Binder design against a putative 4-carboxymuconolactone decarboxylase

Target, putative 4-carboxymuconolactone decarboxylase: MAEIRYEVGSQVMNQVVGESGVHTREFLKGIAPDFERFLVEFPFGDIYSRPGLDLKSREIATVAALTALGYAIPQLKVHINGALNVGWTKEEIMEIMMQMAVYAGFPAALNGLNAAKEVFTARNL

Starting binder: MSEFDKRFAAFMEDRIRLGFDIMPNKSPEEIFEKVFKKAYRIKAGIVTGKPSPEASLSEEQYKKFYKTFSKVFKKVLKEVQ

Predicted complex (target, then binder):
């Protein structure tokens, strides 16, 4: 079961964040390999693989949470890429960022919109 | 059956049981569909090495996967009825 969690987690992570996750995994393998395993196994192998909510719904919830936190912009950009990969449109992602003004305030929402613009620009959208 | 295939079958059983636990108001057919879709996508990605949801199993691989999944699903369904 422990070995399968990493294999499943690696696949689910690739399906969601794809290339955007590679840098973080390589970085962690170099300095904290156990934490790389934890990052893969628990969020993706255990949580995201649960059948009760699809990847598309999970990823937009993650984008909302990271936008609201405000301090995790690099992780937010990884997950905006993930949201596009799992089928969210650029317009729908902008709607989520605007919605965060209601719950996290205009500064967090503006930072979210800017992070999204950077990702869209990098993807030629 | 390879050691990976045995571990993946155990993973599928776990997710099927979880499906019945967390979706008690869904029909067995709907639970099958939801759990099968996720398990298939994971399996196809591992087998092909592709990170994309476009990963797919060959006809032979799909038949084997479907048969194994269905066997485990029927086992769990029988137990939870």
């Amino acid at each position: 079961m422990a070995e399968i969690r990493y294999e499943v987690g690696s696949q689910v992570m690739n399906q969601v964040v794809g290339e955007s996750g590679v840098h973080t995994r390589e970085f962690l393998k170099g300095i904290a390999p156990d934490f790389e395993r934890f990052l893969v196994e628990f969020p993706f192998g255990d949580i995201y693989s649960r059948p009760g909510l699809d990847l598309k719904s999970r990823e937009i919830a993650t984008v909302a949470a990271l936008t609201a936190l405000g301090y995790a912009i690099p992780q937010l950009k990884v997950h905006i890429n993930g949201a596009l990969n799992v089928g969210w449109t650029k317009e729908e992602i902008m709607e989520i960022m605007m919605q965060m003004a209601v719950y996290a305030g205009f500064p967090a929402a503006l930072n979210g919109l800017n992070a999204a613009k950077e990702v869209f620009t990098a993807r030629n959208l | 059956m390879s050691e990976f295939d045995k571990r993946f079958a155990a993973f599928m059983e776990d997710r099927i049981r979880l499906g019945f636990d967390i979706m008690p108001n869904k029909s067995p057919e709907e639970i099958f569909e939801k759990v099968f879709k996720k398990a298939y996508r994971i399996k196809a990605g591992i087998v092909t090495g592709k990170p994309s949801p476009e990963a797919s199993l060959s006809e032979e691989q799909y038949k084997k996967f479907y048969k194994t999944f269905s066997k485990v699903f029927k086992k769990v369904l029988k137990e939870v009825q």

All structures and binding effects described here are computed predictions, not measurements.

The first trial pairs R7A with R41P. The binder's R7 forms a salt bridge with the target's E3 and rests on I4, while R41 hydrogen-bonds through its backbone to Q15. The pair underperforms in silico and yields no reliable pose. Alanine cannot keep the salt bridge and proline may distort the second helix, so either could be responsible.

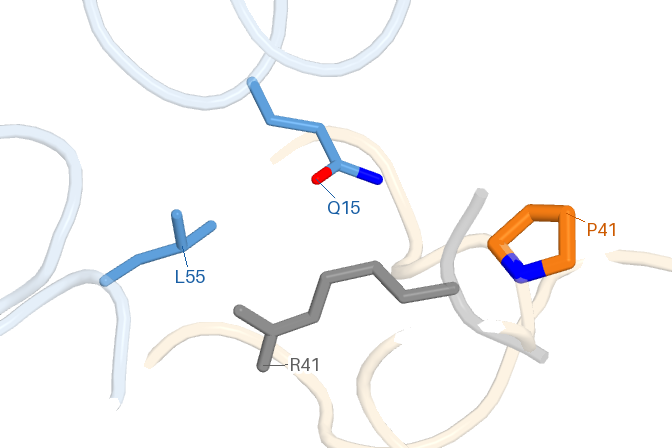
R41P is overlaid on the earlier pose near Q15 and L55, with the old side chain gray, the new one orange and target residues blue. Dashes in these pictures mark polar contacts in a single prediction; the discussion ignores those that don't recur across predictions.

Trial 2 combines F11M and R15I. F11 lies against the target's V8 and S49, and R15 hydrogen-bonds to S49 and the backbone of G45 and D46. The predicted effect is negative, with no dependable placement. Isoleucine cannot supply arginine's hydrogen bonds, though losing the aromatic ring may also matter.

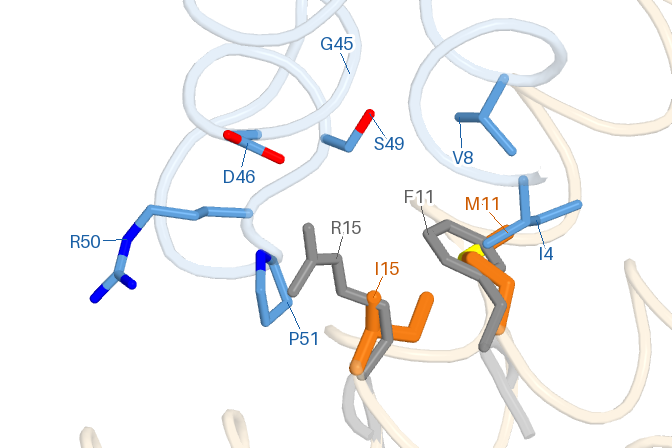
R15I and F11M are shown with target V8, G45, D46 and S49.

Trial 3 makes F11L and K38R. F11 covers the target's V8 and S49, while K38 hydrogen-bonds to the backbone of Y48, R50 and L53. The variant comes out behind in the prediction, again without a trustworthy pose. Arginine can still donate hydrogen bonds, making the smaller leucine a plausible but unproven cause.

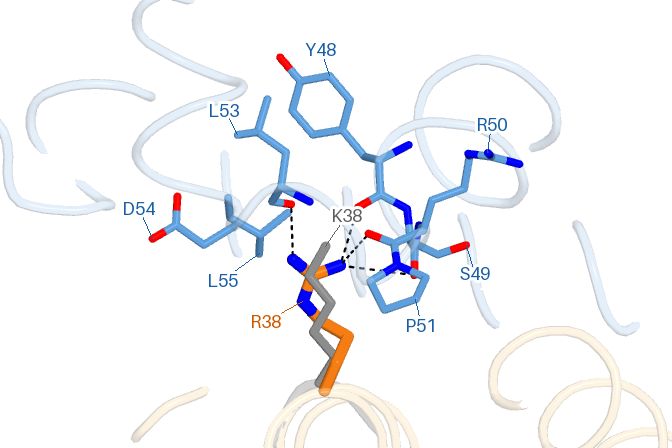
K38R is shown with target Y48, R50 and L53.

Trial 4 tests F4H and V35A, where F4 touches the target's I4 and E7, and V35 touches P51. Together they are predicted to be harmless, and the starting design remains the running best. H4 hydrogen-bonds to E7 but leaves I4, and A35 only grazes P51. The new bond may offset the lost packing.

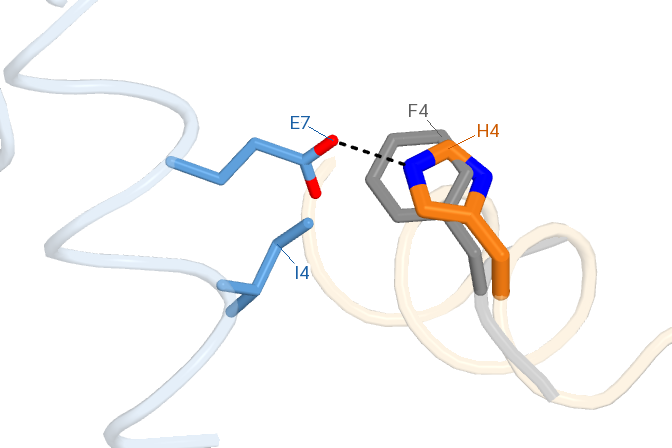
F4H is shown with target I4 and E7.

Trial 5 is the single swap L18I, at a first-helix residue resting on the target's R50 and P51. It outperforms the start in silico and becomes the running best. I18 keeps both partners, while the binder's K38 shifts from P51 to S49 and its S52 reaches Q15. The different branching may seat the binder better, though the contacts offer no clear explanation.

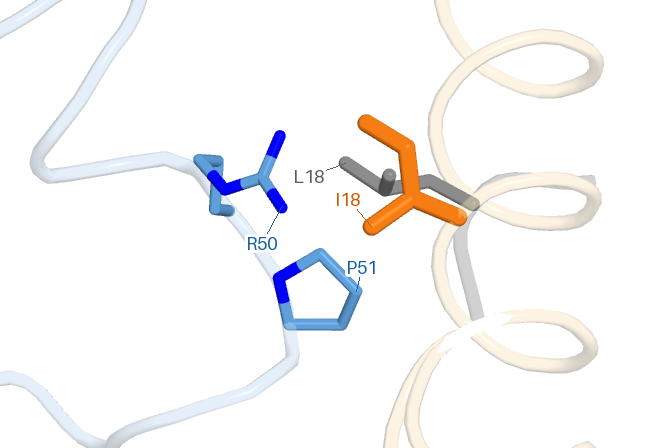
L18I is shown with target R50 and P51.

Trial 6 introduces R7F and I42S. R7 pairs with the target's E3 and touches M1, and I42 sits on V8 and V12. The predicted effect is strongly negative, and no credible pose emerges. A salt bridge and a hydrophobic contact are removed together, so their shares cannot be separated.

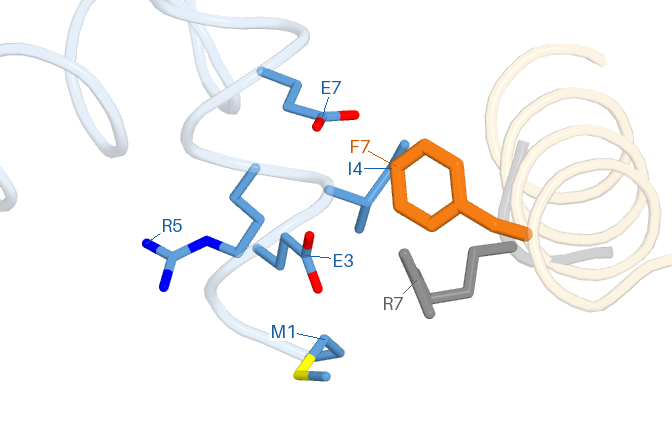
R7F is overlaid on the earlier pose near target M1, E3 and I4.

Trial 7 brings V35F and I42K, replacing the residues that meet the target's P51 and its V8 and V12, respectively. The design comes out far behind in the prediction, with its placement uncertain. Lysine would put a charge against two valines, and phenylalanine may crowd the proline.

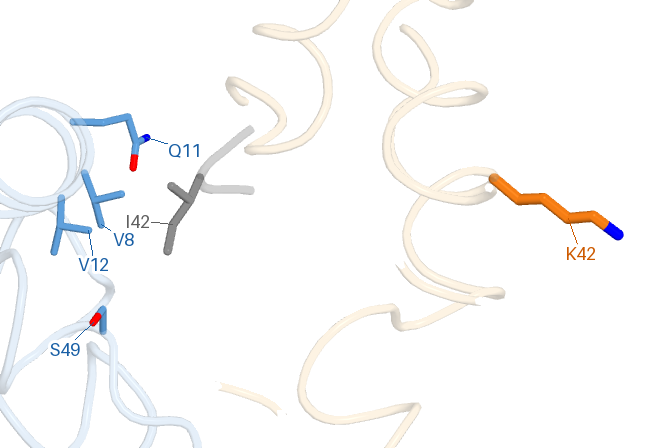
I42K is overlaid on the earlier pose near target V8 and V12.

Trial 8 makes F11E alone, replacing the ring that contacts the target's V8 and S49. This is predicted to be very harmful and leaves no convincing pose. A carboxylate probably suits this largely nonpolar spot poorly. The earlier methionine and leucine results, although confounded, also fit a preference for a large ring.

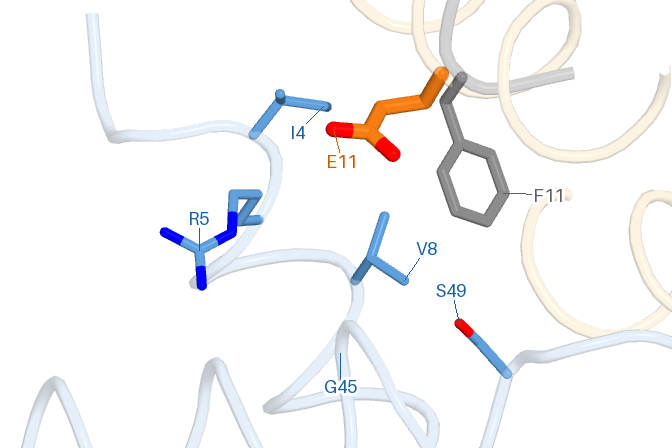
F11E is shown with target I4, V8 and S49.

Trial 9 joins I22V to K38R. I22 touches the target's P51, and K38 bonds to the backbone of Y48, R50 and L53. The pair comes out ahead in the prediction and is carried forward. R38 keeps those bonds and now leans on L55, while V22 merely brushes R50 and G52. Arginine's reach may help, despite the target's positive R58 nearby. Neither swap is isolated, but the result points suspicion toward F11L in trial 3.

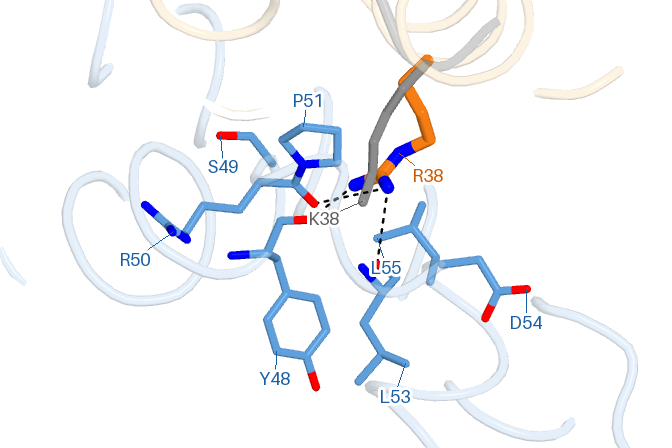
K38R is shown with target Y48, R50, L53 and L55.

Trial 10 makes E33A and A39L, at second-helix positions with no consistent target contact. The predicted effect is positive, and both join the running best. Neither new residue engages the target, but the binder's F11 trades S49 for I4, I46 reaches V8, and the S52 backbone bonds to Q15. The benefit is presumably indirect, perhaps through the binder's own helix packing.

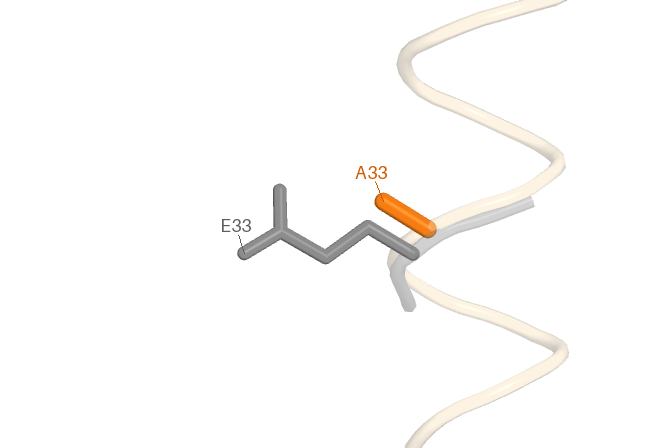
E33A is shown, with no target residue close enough to draw.

Trial 11 couples R41G with P51N. R41 by now only skims the target's Q11, and the binder's loop residue P51 rests on Q15. The swaps are predicted to be helpful and are kept. N51 stays against Q15 and hydrogen-bonds to the target's N14, including its backbone. G41 remains marginal, and R7 loses its salt bridge in this model. Asparagine's amide, which both donates and accepts hydrogen bonds, is a likely but unisolated source of the gain.

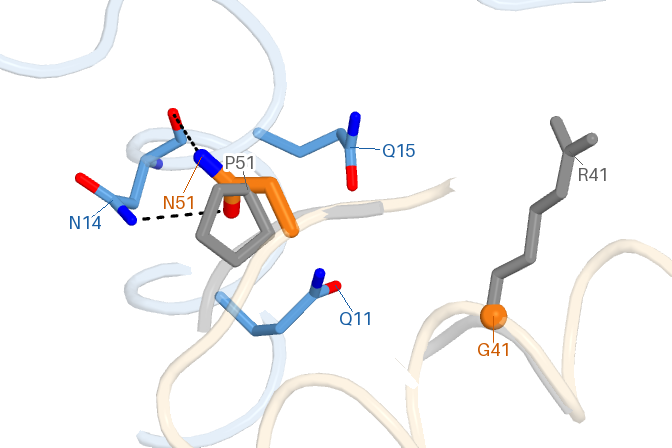
P51N and R41G are shown with target Q11, N14 and Q15.

Trial 12 tests I42Q and N51E. I42 covers the target's V8 and V12, while N51 engages N14 and Q15. This variant underperforms badly in silico. Q42 leaves the valines for Q11, E51 retains a bond to N14 but not to its backbone, and the binder's S52 loses its bond to Q15. Both hydrophobic packing and the loop's polar contacts appear to suffer.

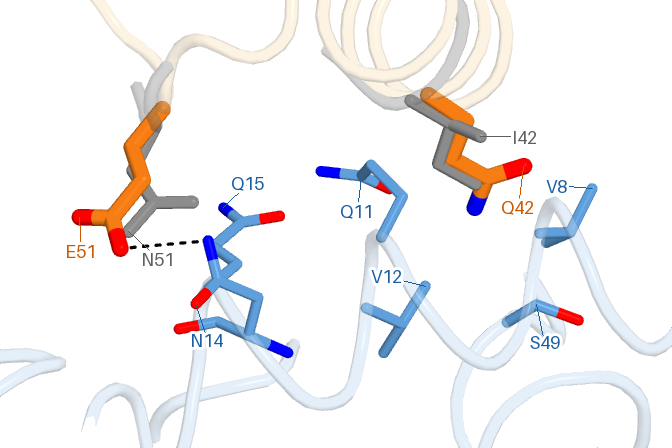
I42Q and N51E are shown with target V8, Q11, V12, N14 and Q15.

Trial 13 changes the same positions by I42V and N51D, starting from the same contacts with the target's V8, V12, N14 and Q15. The prediction puts it far behind. V42 reaches only V8, D51 touches N14 without hydrogen bonding, and the binder's S52 again releases Q15. Valine may be too short, and aspartate lacks asparagine's side-chain donor.

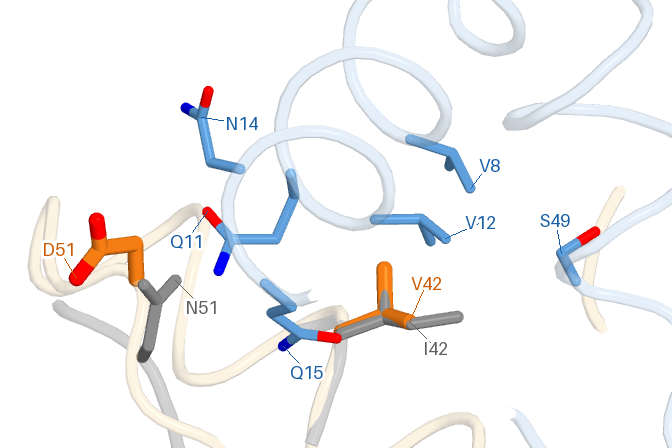
I42V and N51D are shown with target V8, V12, N14 and Q15.

Trial 14 makes F4Y and N25S. F4 lies on the target's I4 and E7, whereas N25, in a loop, has no lasting target contact. The design outperforms the running best in silico and replaces it. Y4 keeps both contacts and adds a hydrogen bond to E7, while S25 stays out of the interface. Tyrosine seems to combine phenylalanine's packing with the bond histidine offered, although N25S could contribute.

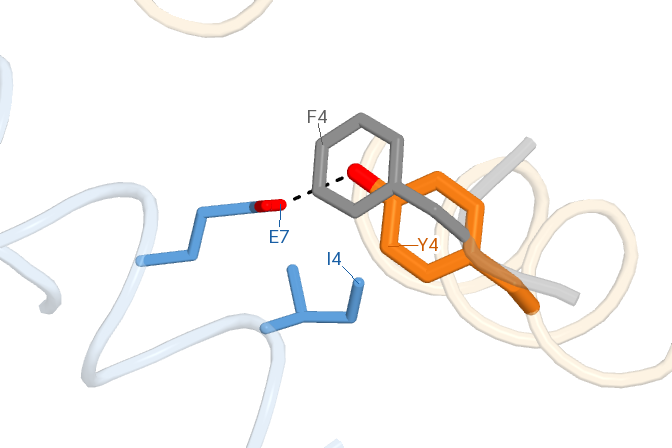
F4Y is shown with target I4 and E7.

Trial 15 pairs R15T with N51D. R15 bonds to the target's G45, D46 and S49 and lies along R50 and P51, while N51 meets N14 and Q15. The predicted effect is heavily negative. T15 touches only P51, and D51 bonds to N14 but leaves Q15, as does the binder's S52. Threonine is probably too short for arginine's partners, though aspartate may share the blame.

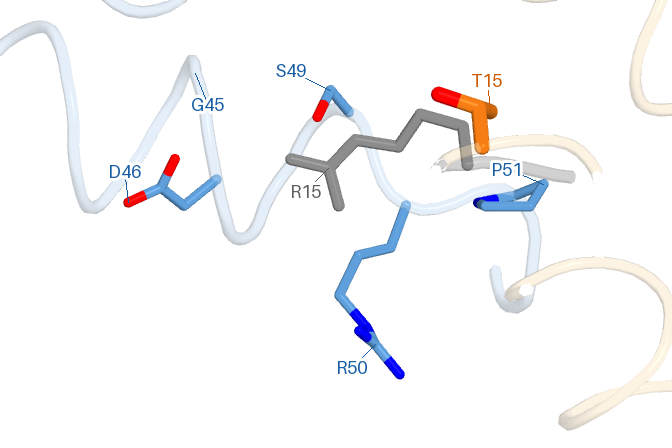
R15T is shown with target G45, D46, S49, R50 and P51.

Trial 16 tries R15Y and I46L. R15 holds the target's G45, D46 and S49, and I46 rests on E7, V8 and Q11. The pair is predicted to be harmful. Y15 bonds to the S49 backbone and touches P51 but gives up G45 and D46, while L46 loses V8. The binder's I18 and V35 also slip off R50 and P51, respectively. Tyrosine apparently replaces only part of arginine's network.

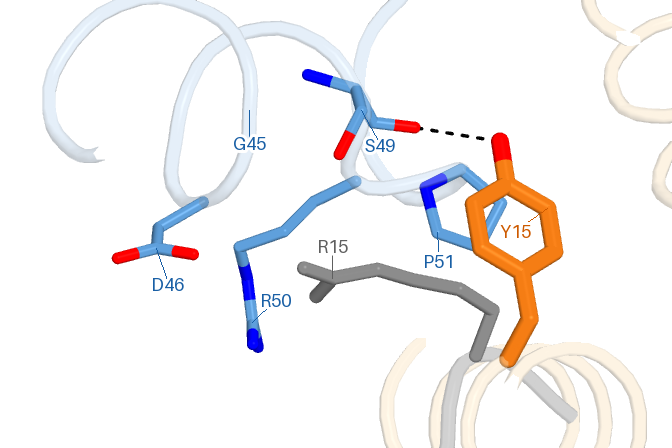
R15Y is shown with target G45, D46, S49 and P51.

The overall best is the trial 14 design, carrying F4Y, L18I, I22V, N25S, E33A, K38R, A39L, R41G and P51N. It comes out far ahead of the start in the prediction, with a confidently modelled interface that includes the salt bridge from R7 to the target's E3.

Final binder: MSEYDKRFAAFMEDRIRIGFDVMPSKSPEEIFAKVFKRLYGIKAGIVTGKNSPEASLSEEQYKKFYKTFSKVFKKVLKEVQ

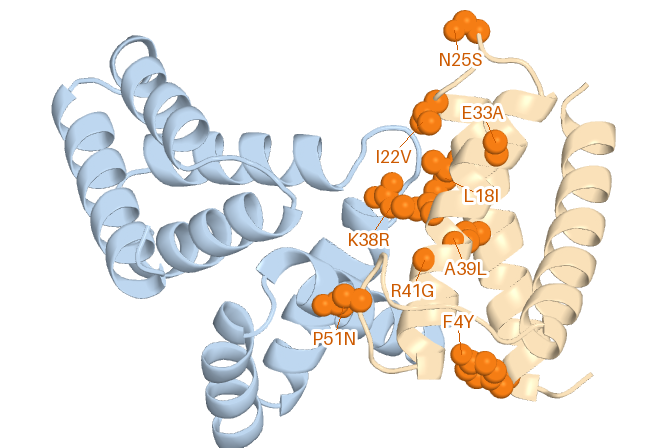
The final complex shows the target in pale blue, the binder in pale orange and the changed side chains as orange spheres.

The predictions favor hydrophobic cover for the target's I4, V8 and V12, supplied by the binder's F8, F11, I42 and I46, with Y4 and R7 meeting the acidic E7 and E3. Around the target's G45 to L53, they favor long hydrogen-bond donors that reach the backbone, as R15 and R38 do, and branched nonpolar residues at binder positions 18 and 35 against the target's P51. A neutral amide at binder position 51 suits the target's N14 and Q15. They argue against glutamate at binder position 11 and, on the evidence of paired swaps only, against smaller or polar residues at 42, acids at 51, and replacing the arginines at 7 and 15.